# Reshaping a minibinder for a LysR family regulator

The target is a LysR family transcriptional regulator from Aeromonas.

Target sequence: MNIARLKNFTEIVKNNFNISATAEKLYTSQPTLSKQMKMLEEELGQALFTRKGKNLAGLTPMGEQVMELARGVVAQVEQIGQLSLGDQLATSGVLRIATTHTMARYKLCRRSLPNSPAATPR

Starting binder: SRFMRVIMNFFRSMGMTVELISVTEREEDGIHIFELEVEYSSGERQRFRFRIREEGDIYYLEIQLLN

Here is the predicted structure of the unmutated complex.
């Protein structure tokens, strides 16, 4: 079970089943988002979405049950992220990282950018 | 933009799928500066400043919480 797919599932529901608009909001692609939803449905062995033509129309009964549980999972994962971010910023007020736009993860970086802000918590 | 993709990927790597409420962008001496307000799934809002420089394929970010 992939937490990122559950989060993306909840985002599609919150954006009225519009995959294109959801992908835009999340700064990802529609093909990527659609593939993640197919993988989630395959993993569960059941469809989560109903369809009307090519478009998502709503949730199946299974989709509704998954949405209720996924909402709770997403909220708690987000709380852990907020704790981690707050801890990393508590001492210096600035978090420095290096990444690529294709990398799913980042690395901490000691190097300051030119005219870096003074370390001021707030 | 490619900078916003990097910013949103940072939030996702932290386990957060945030709603972007507002964003401003400016550039100073080759540093792109984004000030954004996001909303968590709890409804709580937080403001951030991201200072970003692209060097080849690598993005260097400085991230601050704002009031």
């Amino acid at each position: 079970m992939n937490i990122a797919r559950l989060k993306n599932f909840t985002e599609i529901v919150k954006n009225n089943f519009n995959i294109s608009a959801t992908a835009e909001k999340l700064y990802t692609s529609q093909p990527t988002l659609s593939k993640q939803m197919k993988m989630l449905e395959e993993e569960l062995g059941q469809a989560l979405f109903t369809r009307k033509g090519k478009n998502l129309a709503g949730l199946t009964p299974m989709g509704e049950q998954v949405m209720e549980l996924a909402r709770g999972v997403v909220a708690q994962v987000e709380q852990i992220g907020q704790l981690s971010l707050g801890d990393q910023l508590a001492t210096s007020g600035v978090l420095r990282i290096a990444t690529t736009h294709t990398m799913a993860r980042y690395k901490l970086c000691r190097r300051s950018l030119p005219n870096s802000p003074a370390a001021t918590p707030r | 933009s490619r900078f916003m993709r990097v910013i949103m990927n940072f939030f996702r790597s932290m386990g957060m799928t945030v709603e972007l409420i507002s964003v401003t962008e400016r550039e100073e001496d080759g540093i792109h500066i984004f000030e954004l307000e996001v909303e968590y799934s709890s409804g709580e809002r937080q403001r951030f400043r991201f200072r970003i420089r692209e060097e080849g394929d690598i993005y260097y970010l400085e991230i601050q919480l704002l009031n």

All structures and binding changes here are computed predictions, not measurements.

## Step 1: L to A at position 61, E to L at position 62

Problem: Binder strand residue L61 pairs backbones with target I97 and packs against it, while E62 salt-bridges target R96. What's the binding verdict on these substitutions?

Solution: Unfavorable: far weaker predicted binding, so both are dropped. No reliable pose emerges, possibly because the strand loses packing and charge pairing together.

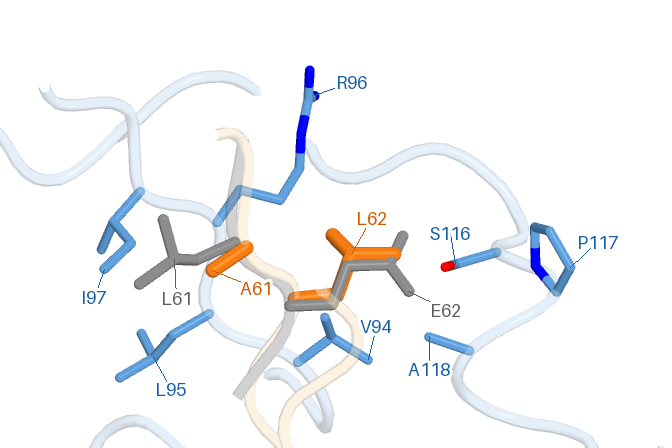
L to A at position 61 and E to L at position 62 (old side chains gray, new orange), with target R96 and I97 (blue). In every panel, a dashed line is a polar contact in that particular model; the discussion ignores those that don't recur across predictions.

## Step 2: R to P at position 12, T to V at position 17

Problem: The binder's helical R12 hydrogen-bonds to target L26's backbone, and loop residue T17 touches target E11. Does this variant weaken or strengthen the association?

Solution: It weakens the predicted association, and neither is kept. Binder P12 makes no lasting contact, and V17 shifts to target K7. Proline may disturb the helix.

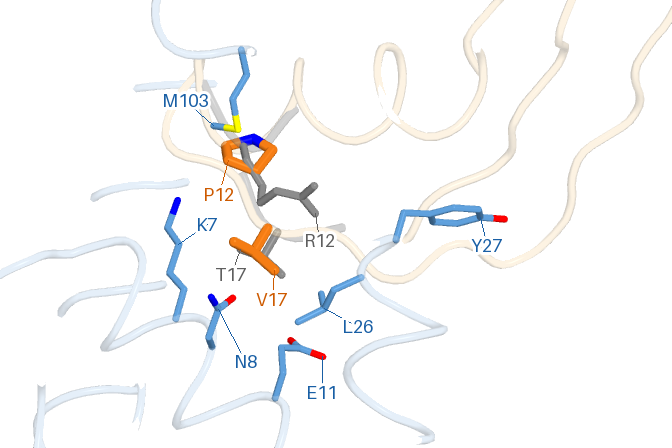
R to P at position 12 and T to V at position 17, near target K7, E11 and L26.

## Step 3: M to V at position 4, E to D at position 62

Problem: The binder's helical M4 touches target Y27, while E62 reaches target V94, R96, L113 and S116. Does this pair raise, lower or preserve binding?

Solution: It lowers predicted binding and is discarded. Binder V4 only grazes target Y27. Binder D62 keeps the salt bridge but seems too short for target L113 and S116.

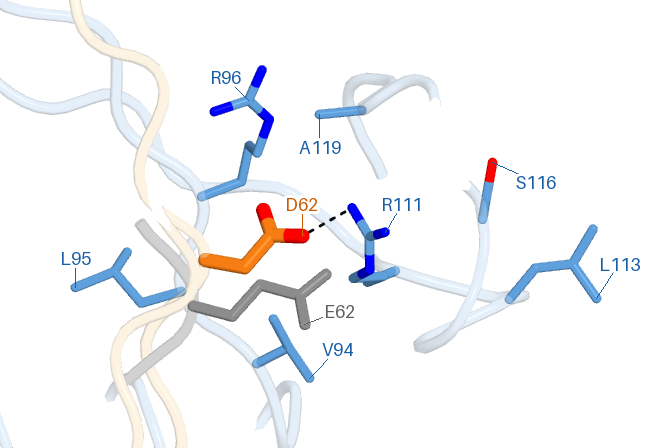
E to D at position 62, beside target R96, L113 and S116.

## Step 4: G to S at position 15, I to M at position 31

Problem: Binder loop residue G15 hydrogen-bonds through its backbone to target K7, and strand residue I31 touches target L113. Would these substitutions make the binder better?

Solution: Probably not; it looks worse, so both go. The K7 bond survives, but binder M31 disengages, perhaps loosening the hold on the target's L113 loop.

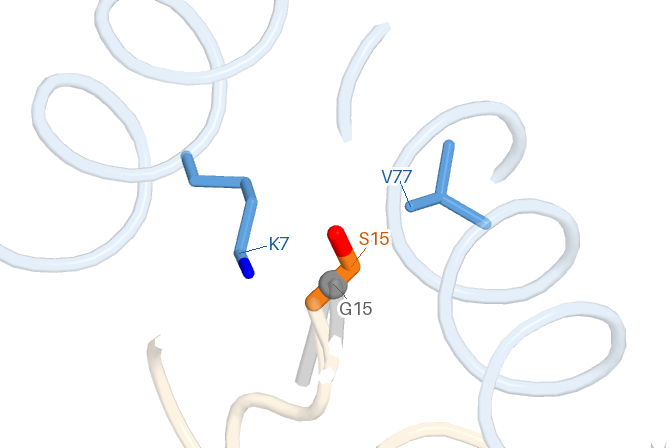
G to S at position 15, with target K7 and V77.

## Step 5: M to H at position 16, Y to N at position 40

Problem: Binder loop residue M16 lies against target E78, G81 and Q82; strand residue Y40 also touches Q82. What's the verdict?

Solution: Unfavorable: weaker predicted binding, and neither stays. Binder H16 hydrogen-bonds to target Q82, but N40 loses contact. The polar replacements probably cover this helix less well.

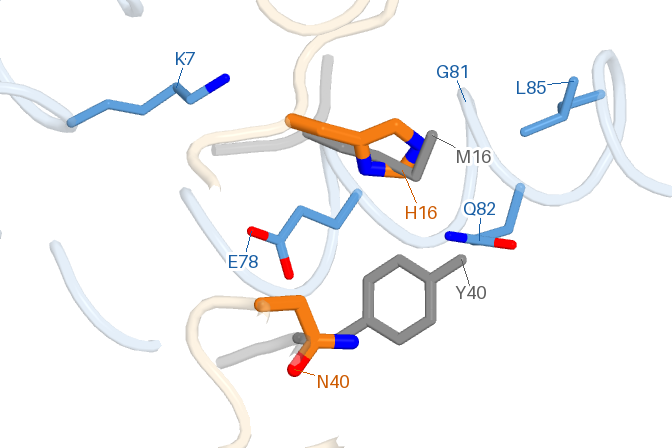
M to H at position 16 and Y to N at position 40, near target E78 and Q82.

## Step 6: T to S at position 17, S to E at position 41

Problem: In the binder's loops, T17 touches target E11 and S41 hydrogen-bonds to target E78. Does this variant weaken or strengthen the association?

Solution: Neither, in the prediction, so it is set aside. Binder S17 hydrogen-bonds to target E11. Binder E41 salt-bridges target K14, but repulsion from E11 may cancel the gain.

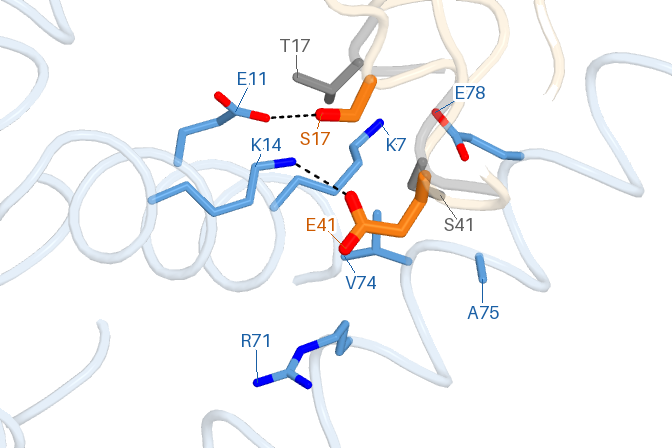
T to S at position 17 and S to E at position 41, with target E11, K14 and E78.

## Step 7: R to N at position 5, E to Y at position 62

Problem: The binder's helical R5 rests on target Y27, and E62 pairs with target R96. Is binding raised, lowered or preserved?

Solution: Predicted binding falls sharply, and both are dropped. The model finds no convincing placement. Tyrosine cannot supply the salt bridge, which may contribute.

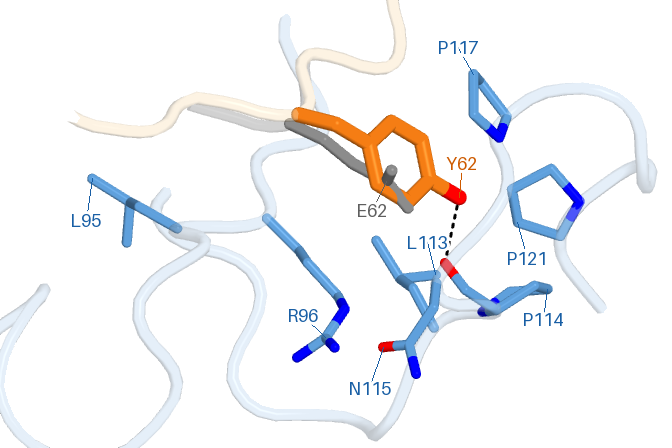
E to Y at position 62, near target R96 and L113.

## Step 8: M to H at position 8, E to D at position 19

Problem: The binder's helical M8 touches target Y27, while strand residue E19 grazes target K25. Would this pair make the binder better?

Solution: Probably, yes, and this becomes the best design so far. Binder H8 keeps Y27 and hydrogen-bonds to target L26's backbone. Binder D19 salt-bridges target K14 and K25, plausibly outweighing repulsion from target E11. Either substitution could be responsible.

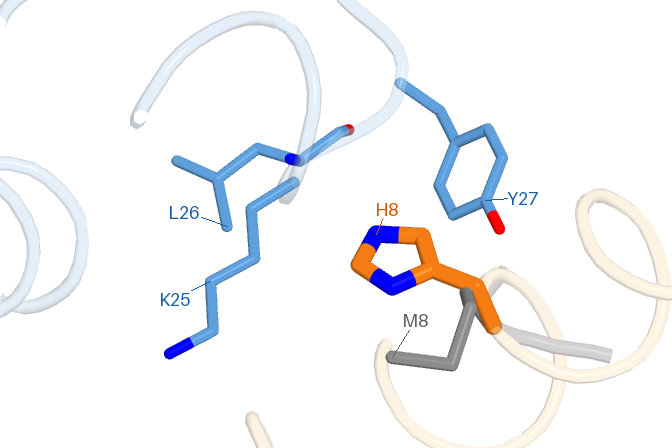
M to H at position 8, beside target L26 and Y27.

## Step 9: R to Y at position 51, Y to D at position 59

Problem: On the binder's strands, R51 hydrogen-bonds to the target backbone at P114 and N115, and Y59 touches target T100. What's the binding verdict?

Solution: Unfavorable: weaker predicted binding, so neither is kept. Binder D59 gains a hydrogen bond to target H101, but Y51 releases the target loop, which may cost more.

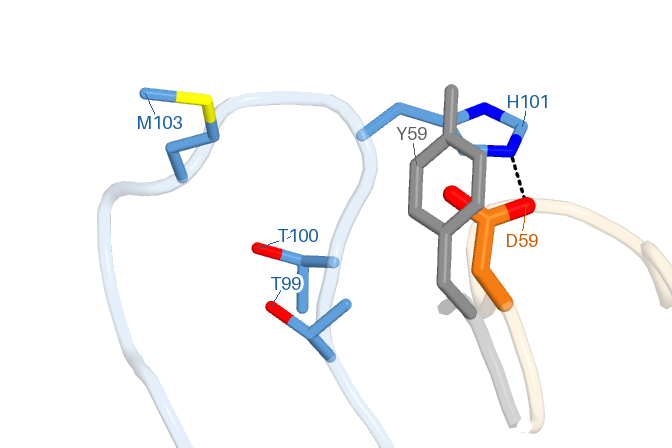
Y to D at position 59, with target T99, T100 and H101.

## Step 10: S to M at position 41, I to T at position 58

Problem: Binder S41 hydrogen-bonds to target E78, and strand residue I58 brushes target A98 and T99. Does this variant weaken or strengthen the association?

Solution: It strengthens the predicted association, and both carry forward. Binder M41 keeps the backbone bond and nestles among target T10, K14, R71, V74 and A75, while T58 stays peripheral. Added packing may explain the gain, though neither substitution is tested alone.

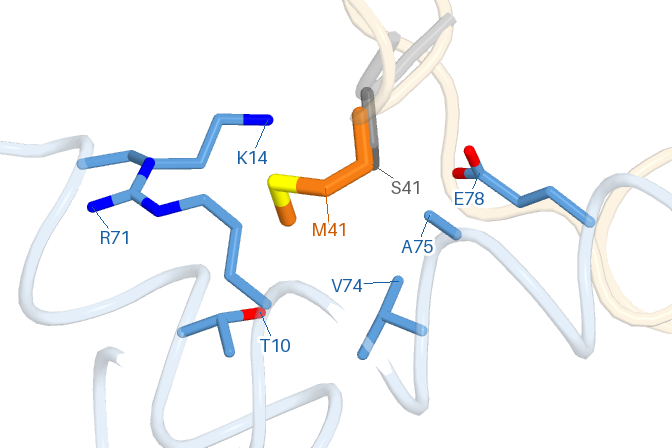
S to M at position 41, among target T10, K14, V74 and A75.

## Step 11: F to M at position 10, Y to M at position 59

Problem: The binder's helical F10 contacts target L95, I97 and Y106, while Y59 touches target T100 and H101. Does this pair raise, lower or preserve binding?

Solution: It lowers predicted binding and is discarded. Binder M10 loses target L95 and I97, and M59 loses target T100. Aromatic rings probably fill these spots better.

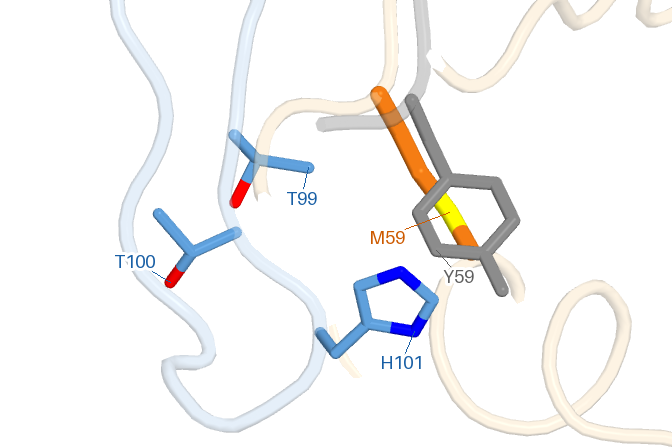
Y to M at position 59, beside target T100 and H101.

## Step 12: D to G at position 19, Y to F at position 40

Problem: Binder D19 salt-bridges target K14 and K25, and Y40 touches target E78 and Q82. Would these substitutions improve the binder?

Solution: Probably not; it looks far worse, so both go. Binder F40 retains its packing, but G19 loses the salt bridges, a likely cause. Glycine may also destabilize the strand.

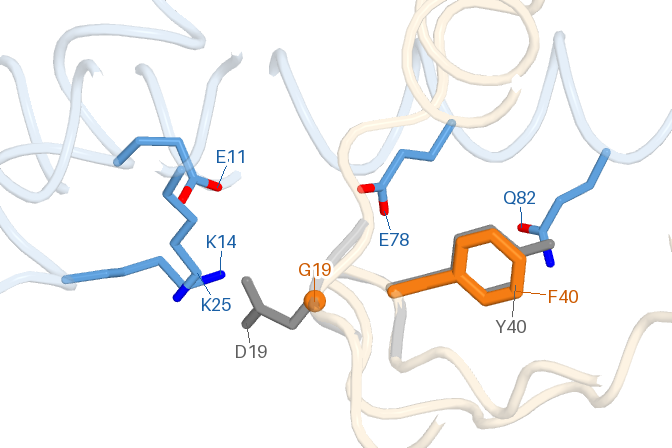
D to G at position 19 and Y to F at position 40, with target K14, K25 and Q82.

## Step 13: M to V at position 14, G to K at position 15

Problem: The binder's helical M14 touches target S84 and L85, and G15's backbone bonds to target K7. What's the verdict?

Solution: Unfavorable: much weaker predicted binding, and neither stays. Binder V14 touches target Y106 instead, and K15 loses the K7 bond. This helix end may need both reach and glycine's flexibility.

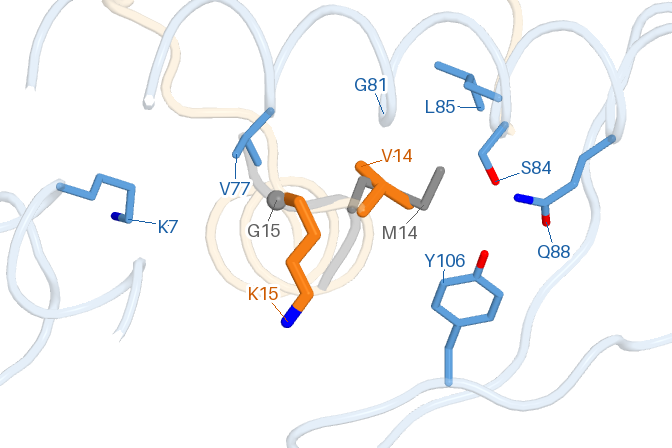
M to V at position 14 and G to K at position 15, near target K7, L85 and Y106.

## Step 14: F to L at position 11, R to K at position 51

Problem: The binder's helical F11 has no persistent target contact, while R51 grips the target loop around P114. Does this variant weaken or strengthen the association?

Solution: It weakens the modelled association and is dropped. Neither new residue holds the target, suggesting that charge alone cannot replace arginine's hydrogen bonding.

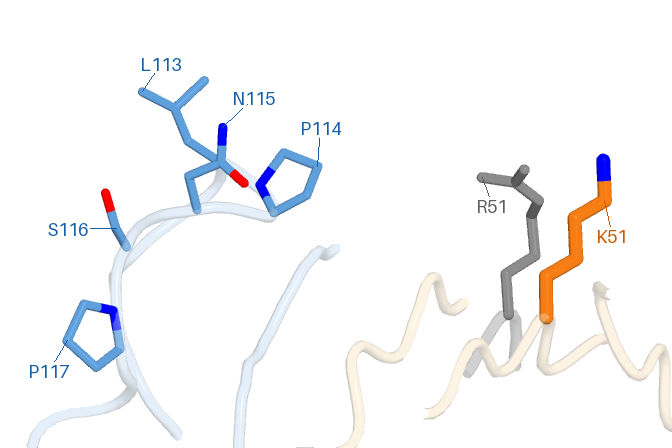
R to K at position 51, beside target P114 and N115.

## Step 15: N to F at position 9, M to F at position 14

Problem: On the binder's helix, N9 skims target M103, and M14 touches target S84 and L85. Is binding raised, lowered or preserved?

Solution: Predicted binding rises, and both join the best design so far. Binder F9 meets target Y27 and M103, while F14 adds target Q88 and Y106. Together, the rings probably bury more nonpolar surface.

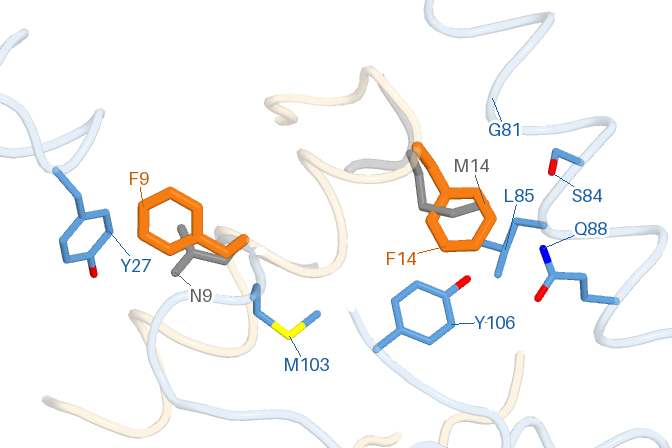
N to F at position 9 and M to F at position 14, among target Y27, L85, M103 and Y106.

## Step 16: M to K at position 16, I to F at position 63

Problem: Binder M16 touches target E78 and G81, and strand residue I63 sits against target L95 and I97. Would this pair make the binder better?

Solution: Probably not; it looks far worse and is discarded. There is no dependable pose to explain why, though phenylalanine might crowd the paired strands.

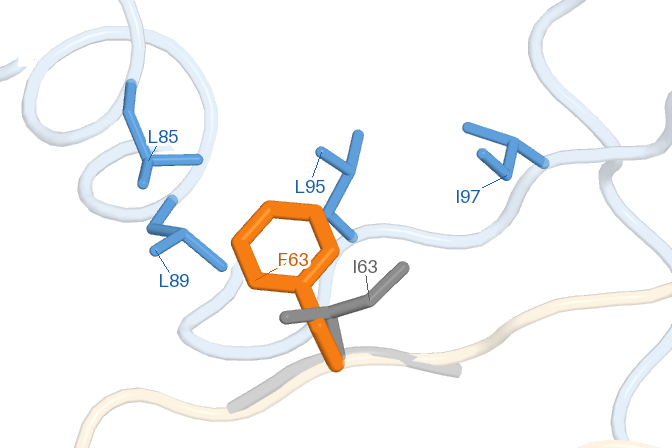
I to F at position 63, overlaid on the earlier design's pose, near target L95 and I97.

## Step 17: Q to R at position 64, L to R at position 65

Problem: Binder strand residue Q64 touches target V94 and P117, and L65 touches target L89. What's the binding verdict?

Solution: Indifferent: no real predicted change, so neither is adopted. The arginines still contact target V94 and L89, perhaps through their nonpolar stems.

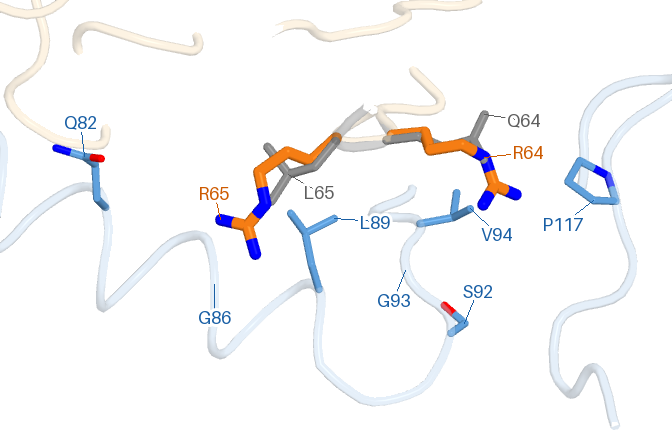
Q to R at position 64 and L to R at position 65, with target L89 and V94.

## Step 18: E to R at position 25, Y to F at position 60

Problem: On the binder's strands, E25 has no stable target contact, while Y60 touches target A98 and C109 and hydrogen-bonds to target R111. Does this variant weaken or strengthen the association?

Solution: It is predicted to do neither and is set aside. Binder F60 keeps the packing without the hydrogen bond, suggesting the hydroxyl is dispensable.

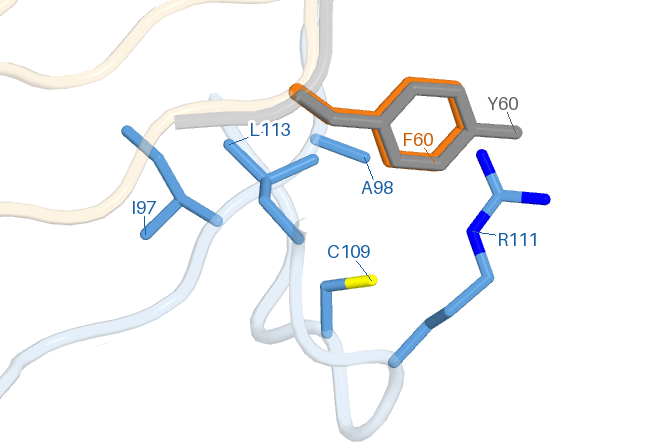
Y to F at position 60, beside target A98, C109 and R111.

## Step 19: F to V at position 10, E to T at position 44

Problem: Binder F10 contacts target L85, L95 and I97, and strand residue E44 hydrogen-bonds to target Q82. Does this pair raise, lower or preserve binding?

Solution: It lowers predicted binding, so both go. Binder V10 reaches only target I97, and T44 loses contact. Both side chains may be too short.

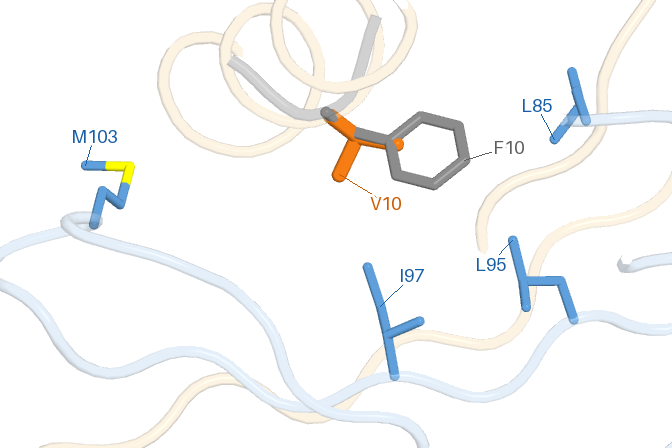
F to V at position 10, near target L85, L95 and I97.

## The final design

The best design overall combines steps 8, 10 and 15 and is predicted to bind far better than the start.

Final binder: SRFMRVIHFFFRSFGMTVDLISVTEREEDGIHIFELEVEYMSGERQRFRFRIREEGDTYYLEIQLLN

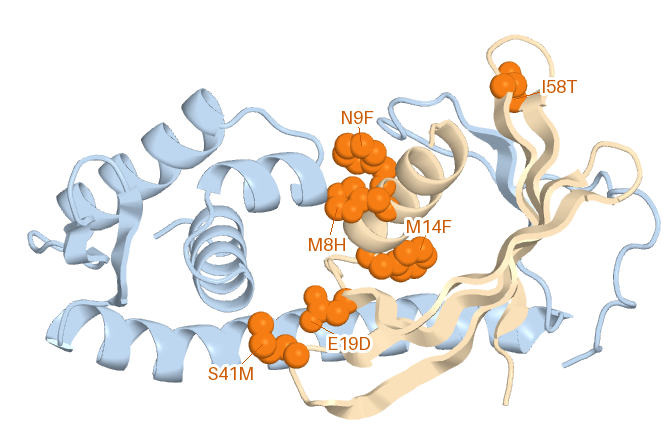
The final complex, with the target pale blue, the binder pale orange and the substituted side chains as orange spheres.

## What this target wants

The predictions favor a binder strand at positions 59 to 63 that pairs with the target backbone at L95, I97 and T99. They favor aromatics at binder positions 59 and 60, aliphatic side chains at 61 and 63, and glutamate at 62 facing target R96.

On the binder's helix, they favor phenylalanines at 9, 10 and 14 and histidine at 8. Elsewhere in the binder, they favor glycine at 15, methionines at 16 and 41 against the target's helices, aspartate at 19 for the target's lysines, and arginine at 51 for its loop backbone.

Because the substitutions come in pairs, these individual preferences are inferences. The predictions argue against proline in the helix, shrinking the hydrophobic anchors, extra bulk at binder position 63, and giving up the acids at 19 and 62.